User: Which surface of the Halobacterial output domain-containing protein does this nanobody (VHH) need to cover?

Target: MSPSSPTSSANARSYAVIEAVATEMDVHPTELPEKLYDVVDPGSLDSLFANKTPTDGTVTFTYCDYTVTVTANGDVSLE

Starting nanobody: QVQLVESGGGLVQAGGSLRLSCAVSGRTDDDFSFGWFRQAPGKEREFVAGIMGSRGVKYVADSAKGRFTISRDNAKNSVYLQMDSLKPEDTALYYCAASVGSNNFFPFKLSDYDYWGQGTQVTVSS

A model of the two together, with the target as the first chain:
């Protein structure tokens, strides 16, 4: 990640997951009970959604007791 | 040494469902990842869905999104692919594969997988 304004959508995916869960739990992101990188590697998440990957679909995992689904277009859903 | 044997393929009409099973024998760890691939006549083998390591992170190719679900039952040493809303373009030989790679990485290339089954045929008629 460059120190200039970020233009990559991949790191935005990981951040969007953290923000969505923190919002749902009504806590600051620093108060979340699990670190995202202990569940999924952010770099692997970036690679999976890159335009050249054949897996440009969805990823589903459990994080902070939510079932998180991330799609290639950037949507994050929780249940 | 790991052996994978697929079953559950068959002929089904469009809109129908099938559940593929992959029986896993030999030594495996919780760290193994499993995937389903398919190969239609005249095409290269392509990734369909995967399930990573002990955390069970699932990932599904765009062509199967919302229709196919991968799961694993460690007690039965089995991996499953539930296929719903089947289309004629899903017709292919389906392969189960296993990878001894990292739990937190998404193996999706053929070269990422170490063990392969012989495949089970799925044929979807219109």

Reply: The site spans short helical stretches, their adjoining loops and a neighbouring beta strand. All structures and outcomes here are computed, and none has been checked by experiment. Numbering is sequential along each chain, rather than by an antibody scheme.

User: What does the first round, K58T/F106L/F108T, do?

Reply: It is predicted to be helpful and becomes the incumbent, the design that further mutations build on. The starting nanobody has no reliable placement. Now its CDR2 residue T58 pairs backbones with target T60. In CDR3, L106 rests against target V40 and S44, hydrogen-bonding to the latter through its backbone, while T108 grazes target L48. No single mutation can take the credit.

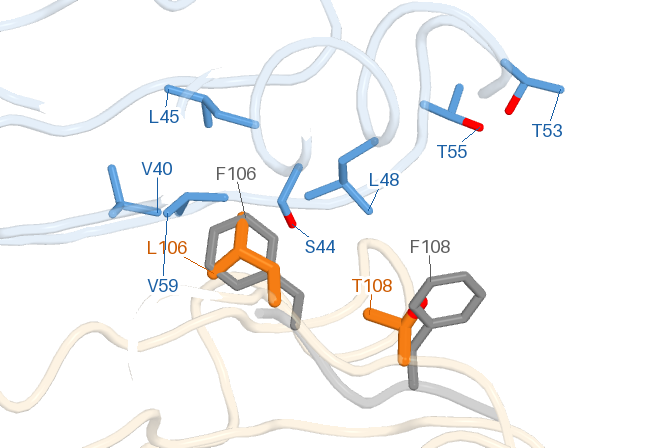
F106L/F108T near target V40, S44, L45 and L48, with old side chains gray, new ones orange and target residues blue. These views use one predicted model apiece and draw its polar contacts as dashes; only those that persist from model to model count as bonds in the text.

User: And T28V/S54K, in CDR1 and CDR2?

Reply: The prediction is helpful, so both stay. Neither position holds a steady contact before or after, suggesting an indirect effect. Binder R55 shifts its hydrogen bond from the backbone of target D38 to that of T62, and binder V57 reaches target V40.

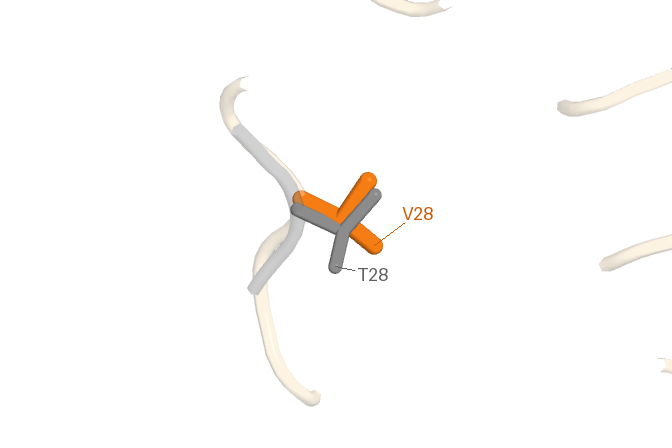
T28V, with no target residue close enough to draw.

User: What about V57L in CDR2?

Reply: It is predicted to be harmful and is dropped. Valine sits against target V39, V40 and F61; leucine trades V39 for V59. Both are hydrophobic, so shape probably matters here.

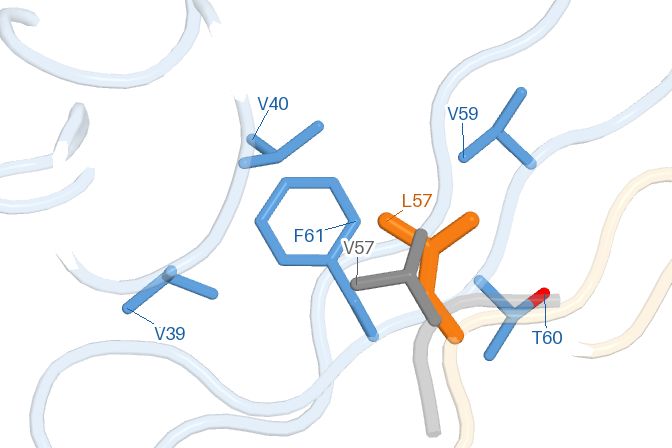
V57L among target V39, V40, V59 and F61.

User: How does N103G/N104P/K109E fare in CDR3?

Reply: This round comes out as harmful, and the incumbent stands. Binder N104 hydrogen-bonds to the backbones of target Y37, D38 and D41 and touches V39 and V40. Proline, lacking both the side-chain amide and a backbone NH, only leans on D41. Binder position 103 loses a faint contact, 109 makes none, and L106 loses its bond to target S44. Proline is a plausible but unproven cause.

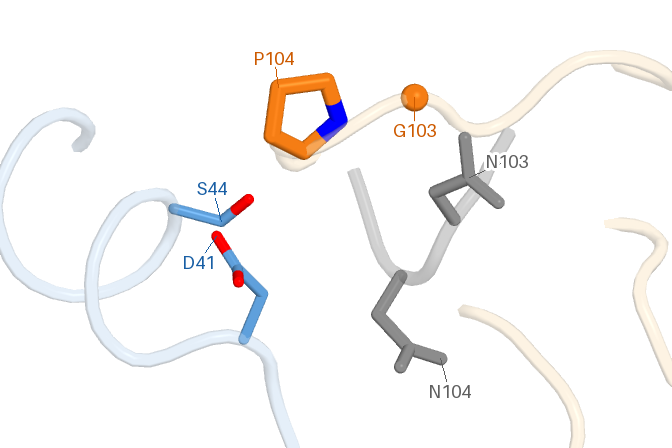
N104P/N103G near target D41 and S44, with the old binder laid onto the new pose.

User: What comes of G56Q in CDR2?

Reply: It is predicted to be helpful and is kept. Glycine brushes target T60, whereas glutamine has no lasting partner. Binder K65 gains target T58, while binder V57 and Y59 lose target V40 and G57, respectively. These contacts don't explain the gain.

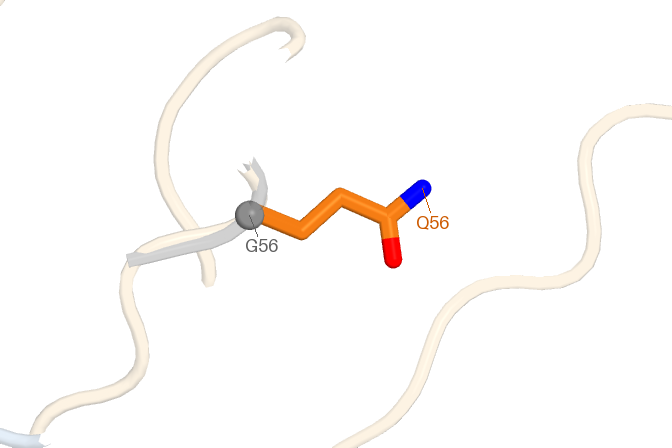
G56Q, with no target residue near enough to show.

User: And Y59A/N104E, across CDR2 and CDR3?

Reply: The pair is predicted to be very harmful and is discarded. The nanobody no longer docks convincingly. Alanine removes the ring that meets target V59, and glutamate cannot donate hydrogen bonds to the target backbone as asparagine can. Either could be responsible.

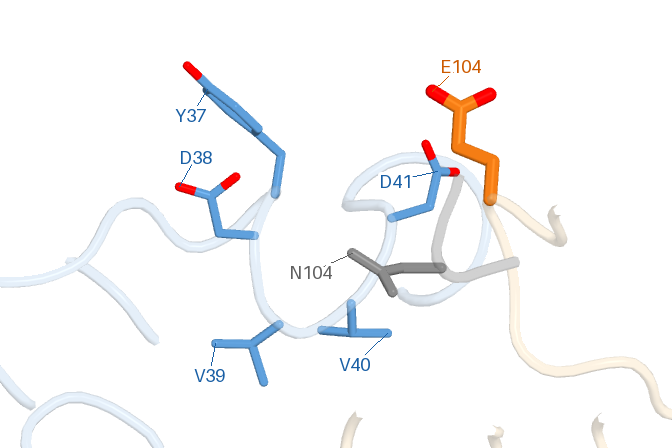
N104E laid onto the earlier design's pose, beside target Y37 through D41.

User: What does F105Y/K109E do in CDR3?

Reply: It looks harmless but brings no predicted gain, so the incumbent stays. Either ring at binder position 105 lies against target S44, and E109 just reaches target P54, where lysine has no steady contact.

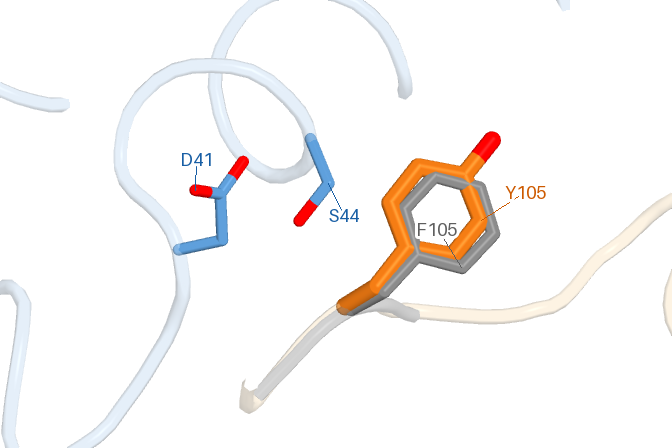
F105Y beside target D41 and S44.

User: How about R55T/F105H?

Reply: The prediction is severely harmful, and neither is kept. In the incumbent's CDR2, R55 forms a salt bridge with target E34, lies along V39 and bonds to the T62 backbone; binder F105 meets target S44. The variant has no dependable placement, perhaps because threonine lacks arginine's reach and charge, though histidine may contribute.

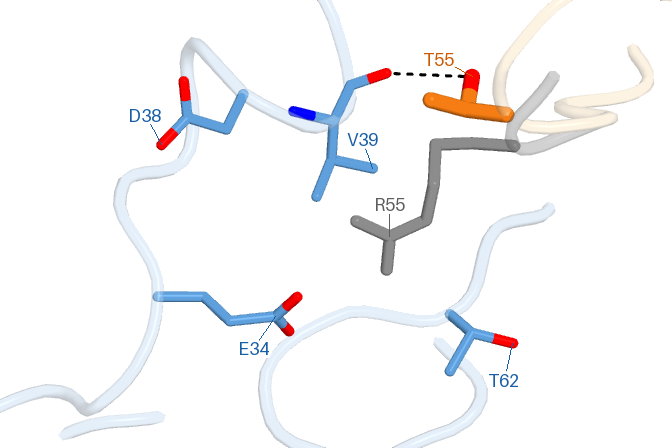
R55T with target E34, D38, V39 and T62.

User: And N103G/F105Y/P107R, all in CDR3?

Reply: Together they are predicted to be helpful, giving a new incumbent. Glycine gives up a light touch on target D41, the ring at 105 moves from target S44 to D41, and position 107 has no steady contact either way. Binder Y59 adds target G57 and T58, and binder V57 regains target V40, while a few other contacts lapse. Since F105Y brings no gain alongside K109E, its new neighbours may be reshaping the loop.

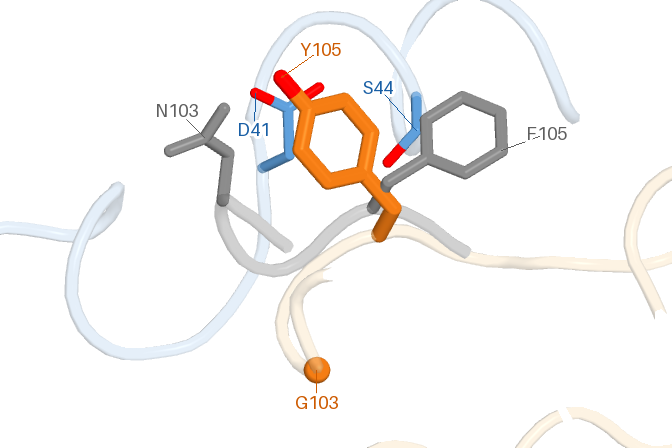
F105Y/N103G near target D41 and S44.

User: What happens with R55F/T58S/N104T?

Reply: This set is predicted to be very harmful and is rejected. No trustworthy complex emerges. Phenylalanine cannot form the salt bridge to target E34, serine may support the backbone pairing with target T60 less well, and threonine lacks the amide that reaches target Y37. Their effects cannot be separated.

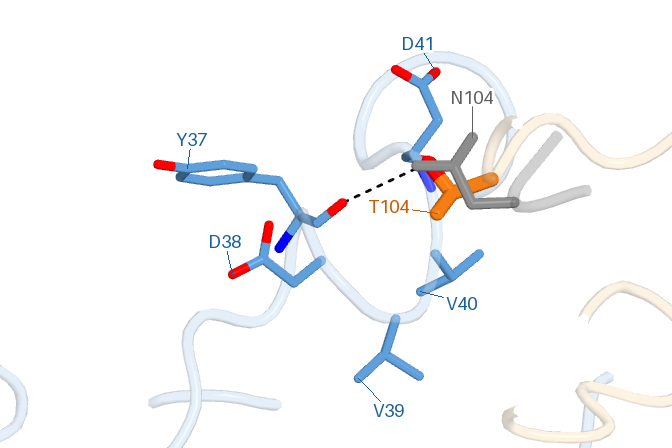
N104T beside target Y37 through D41.

User: And T58G/Y59S/Y105R?

Reply: Strongly harmful, by prediction, so the incumbent holds. Its T58 pairs with target T60, its Y59 covers target L48 and G57 through V59, and its Y105 meets target D41. The variant's placement is uncertain, possibly because flexible glycine and small serine undermine the contact along the strand.

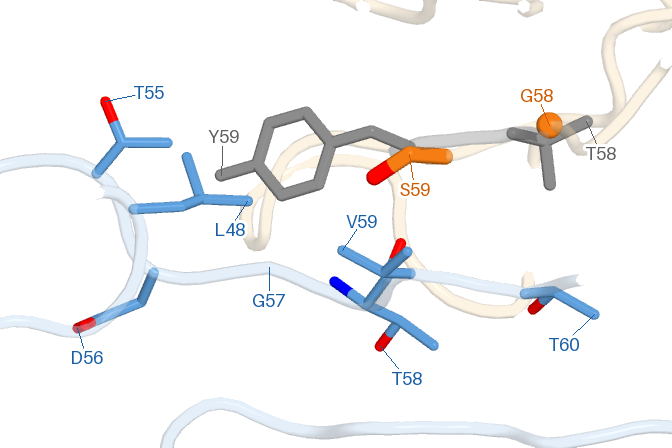
Y59S/T58G laid onto the earlier design's pose, near target L48 and T55 through T60.

User: What does R55S do alone?

Reply: It is predicted to be highly harmful and is dropped. Serine still touches target V39 and bonds to its backbone, but the links to target E34 and T62 vanish. This single mutation suggests that arginine's length and charge matter.

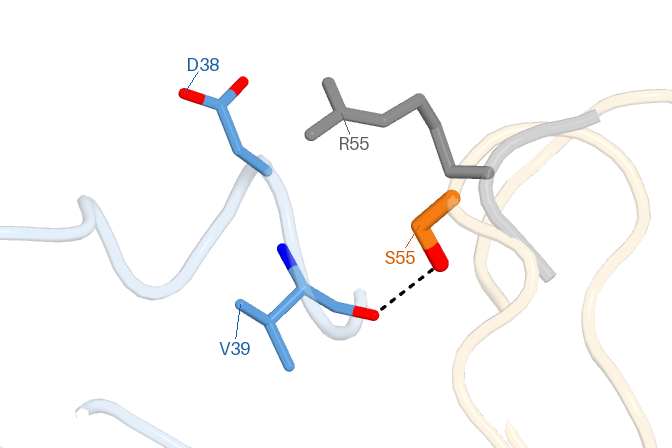
R55S near target D38 and V39, with the old binder laid onto the new pose.

User: What about L106I in CDR3?

Reply: The swap comes out as harmless but no better, so leucine stays. Isoleucine keeps target V40, L45, L48 and V59 and the hydrogen bond to S44, while binder Y105 takes over the packing against S44. This hydrophobic patch seems to accept either isomer.

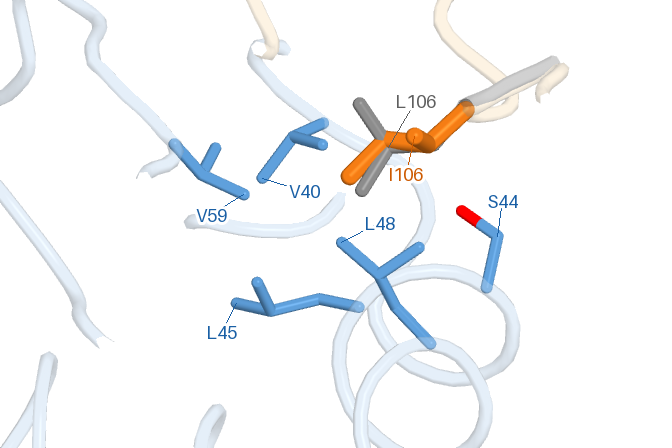
L106I among target V40, S44, L45, L48 and V59.

User: And R55N?

Reply: A large harmful effect is predicted, and arginine remains. Asparagine bonds to the backbones of target D38 and V39, which apparently cannot make up for losing the E34 salt bridge, the V39 packing and the T62 bond.

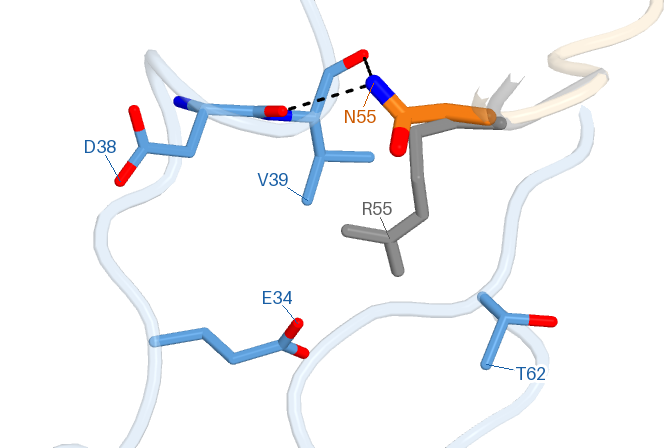
R55N with target E34, D38, V39 and T62.

User: How does V57I/Y59I/Y105R fare?

Reply: It is predicted to be harmless, about level with the incumbent, and is not adopted. Binder I57 retains target V40 and F61 but loses V39; I59 retains target L48 and V59 but loses G57 and T58; R105 still meets target D41. Preserving the main hydrophobic contacts may be enough, even though binder R55 loses its backbone partner and binder D62 nears the like-charged target D56.

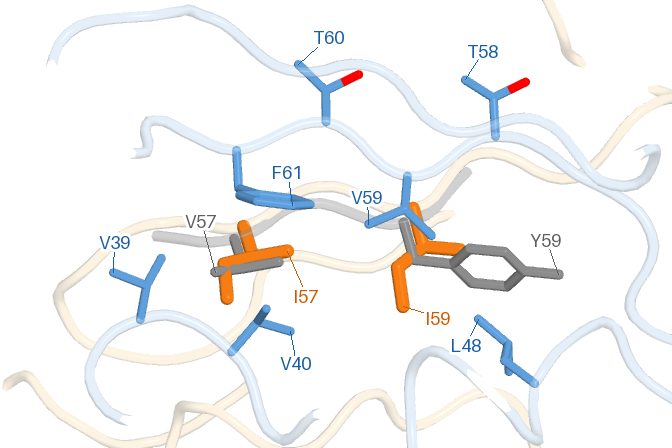
Y59I/V57I against target V39, V40, L48, V59 and F61.

User: And T58D in CDR2?

Reply: This mutation is predicted to be very harmful and is not kept. The backbone bond to target T60 survives, but binder V57 loses target V40 and binder Y59 loses target G57 and T58, while binder M52 and K65 regain contacts. Beta-branched threonine may hold the strand in shape better than charged aspartate does.

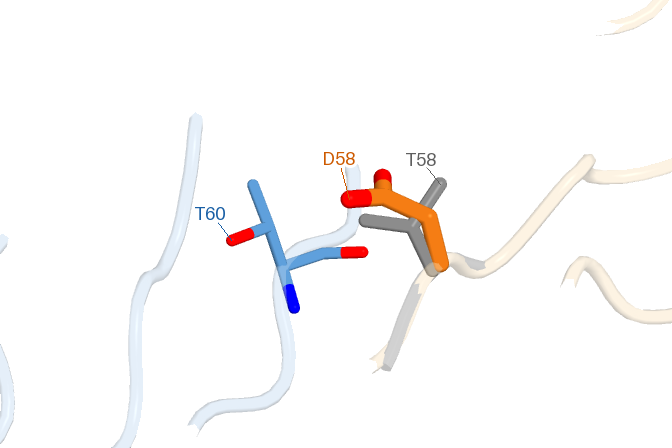
T58D beside target T60.

User: Which design is best overall, and what does this target want?

Reply: The incumbent from round nine is best, with a confident modelled interface and far better predicted binding than the start. It carries T28V/S54K/G56Q/K58T/N103G/F105Y/F106L/P107R/F108T.

Final nanobody: QVQLVESGGGLVQAGGSLRLSCAVSGRVDDDFSFGWFRQAPGKEREFVAGIMGKRQVTYVADSAKGRFTISRDNAKNSVYLQMDSLKPEDTALYYCAASVGSGNYLRTKLSDYDYWGQGTQVTVSS

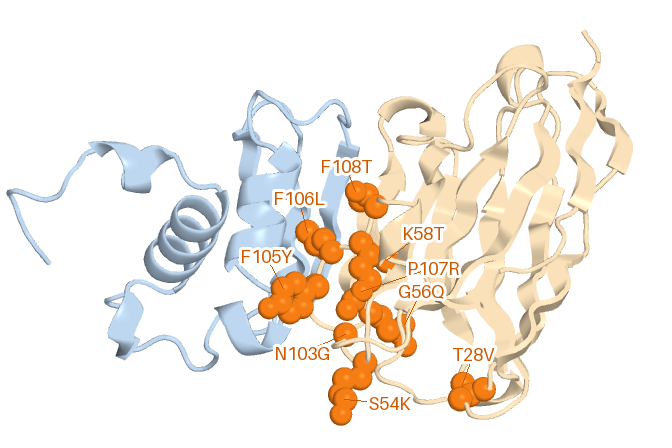
The whole final complex, target pale blue and binder pale orange, with side chains that differ from the start as orange spheres.

The predictions favor a binder strand running along the target's, with binder T58, V60 and D62 pairing backbones with target T60, T58 and D56. Beside it, they favor hydrophobic binder side chains over target V40, L48, V59 and F61: valine at 57, tyrosine at 59 and leucine at 106, with isoleucine tolerated at each in the combinations tried. The preferred polar anchors are binder R55, reaching target E34, and binder N104, bonding to the target backbone, although 104 is never mutated alone. Binder position 105 is more permissive.

They disfavor short polar replacements for R55, leucine at 57 and aspartate at 58. On the less direct evidence of combined mutations, they also argue against replacing N104 or putting a small side chain at 59.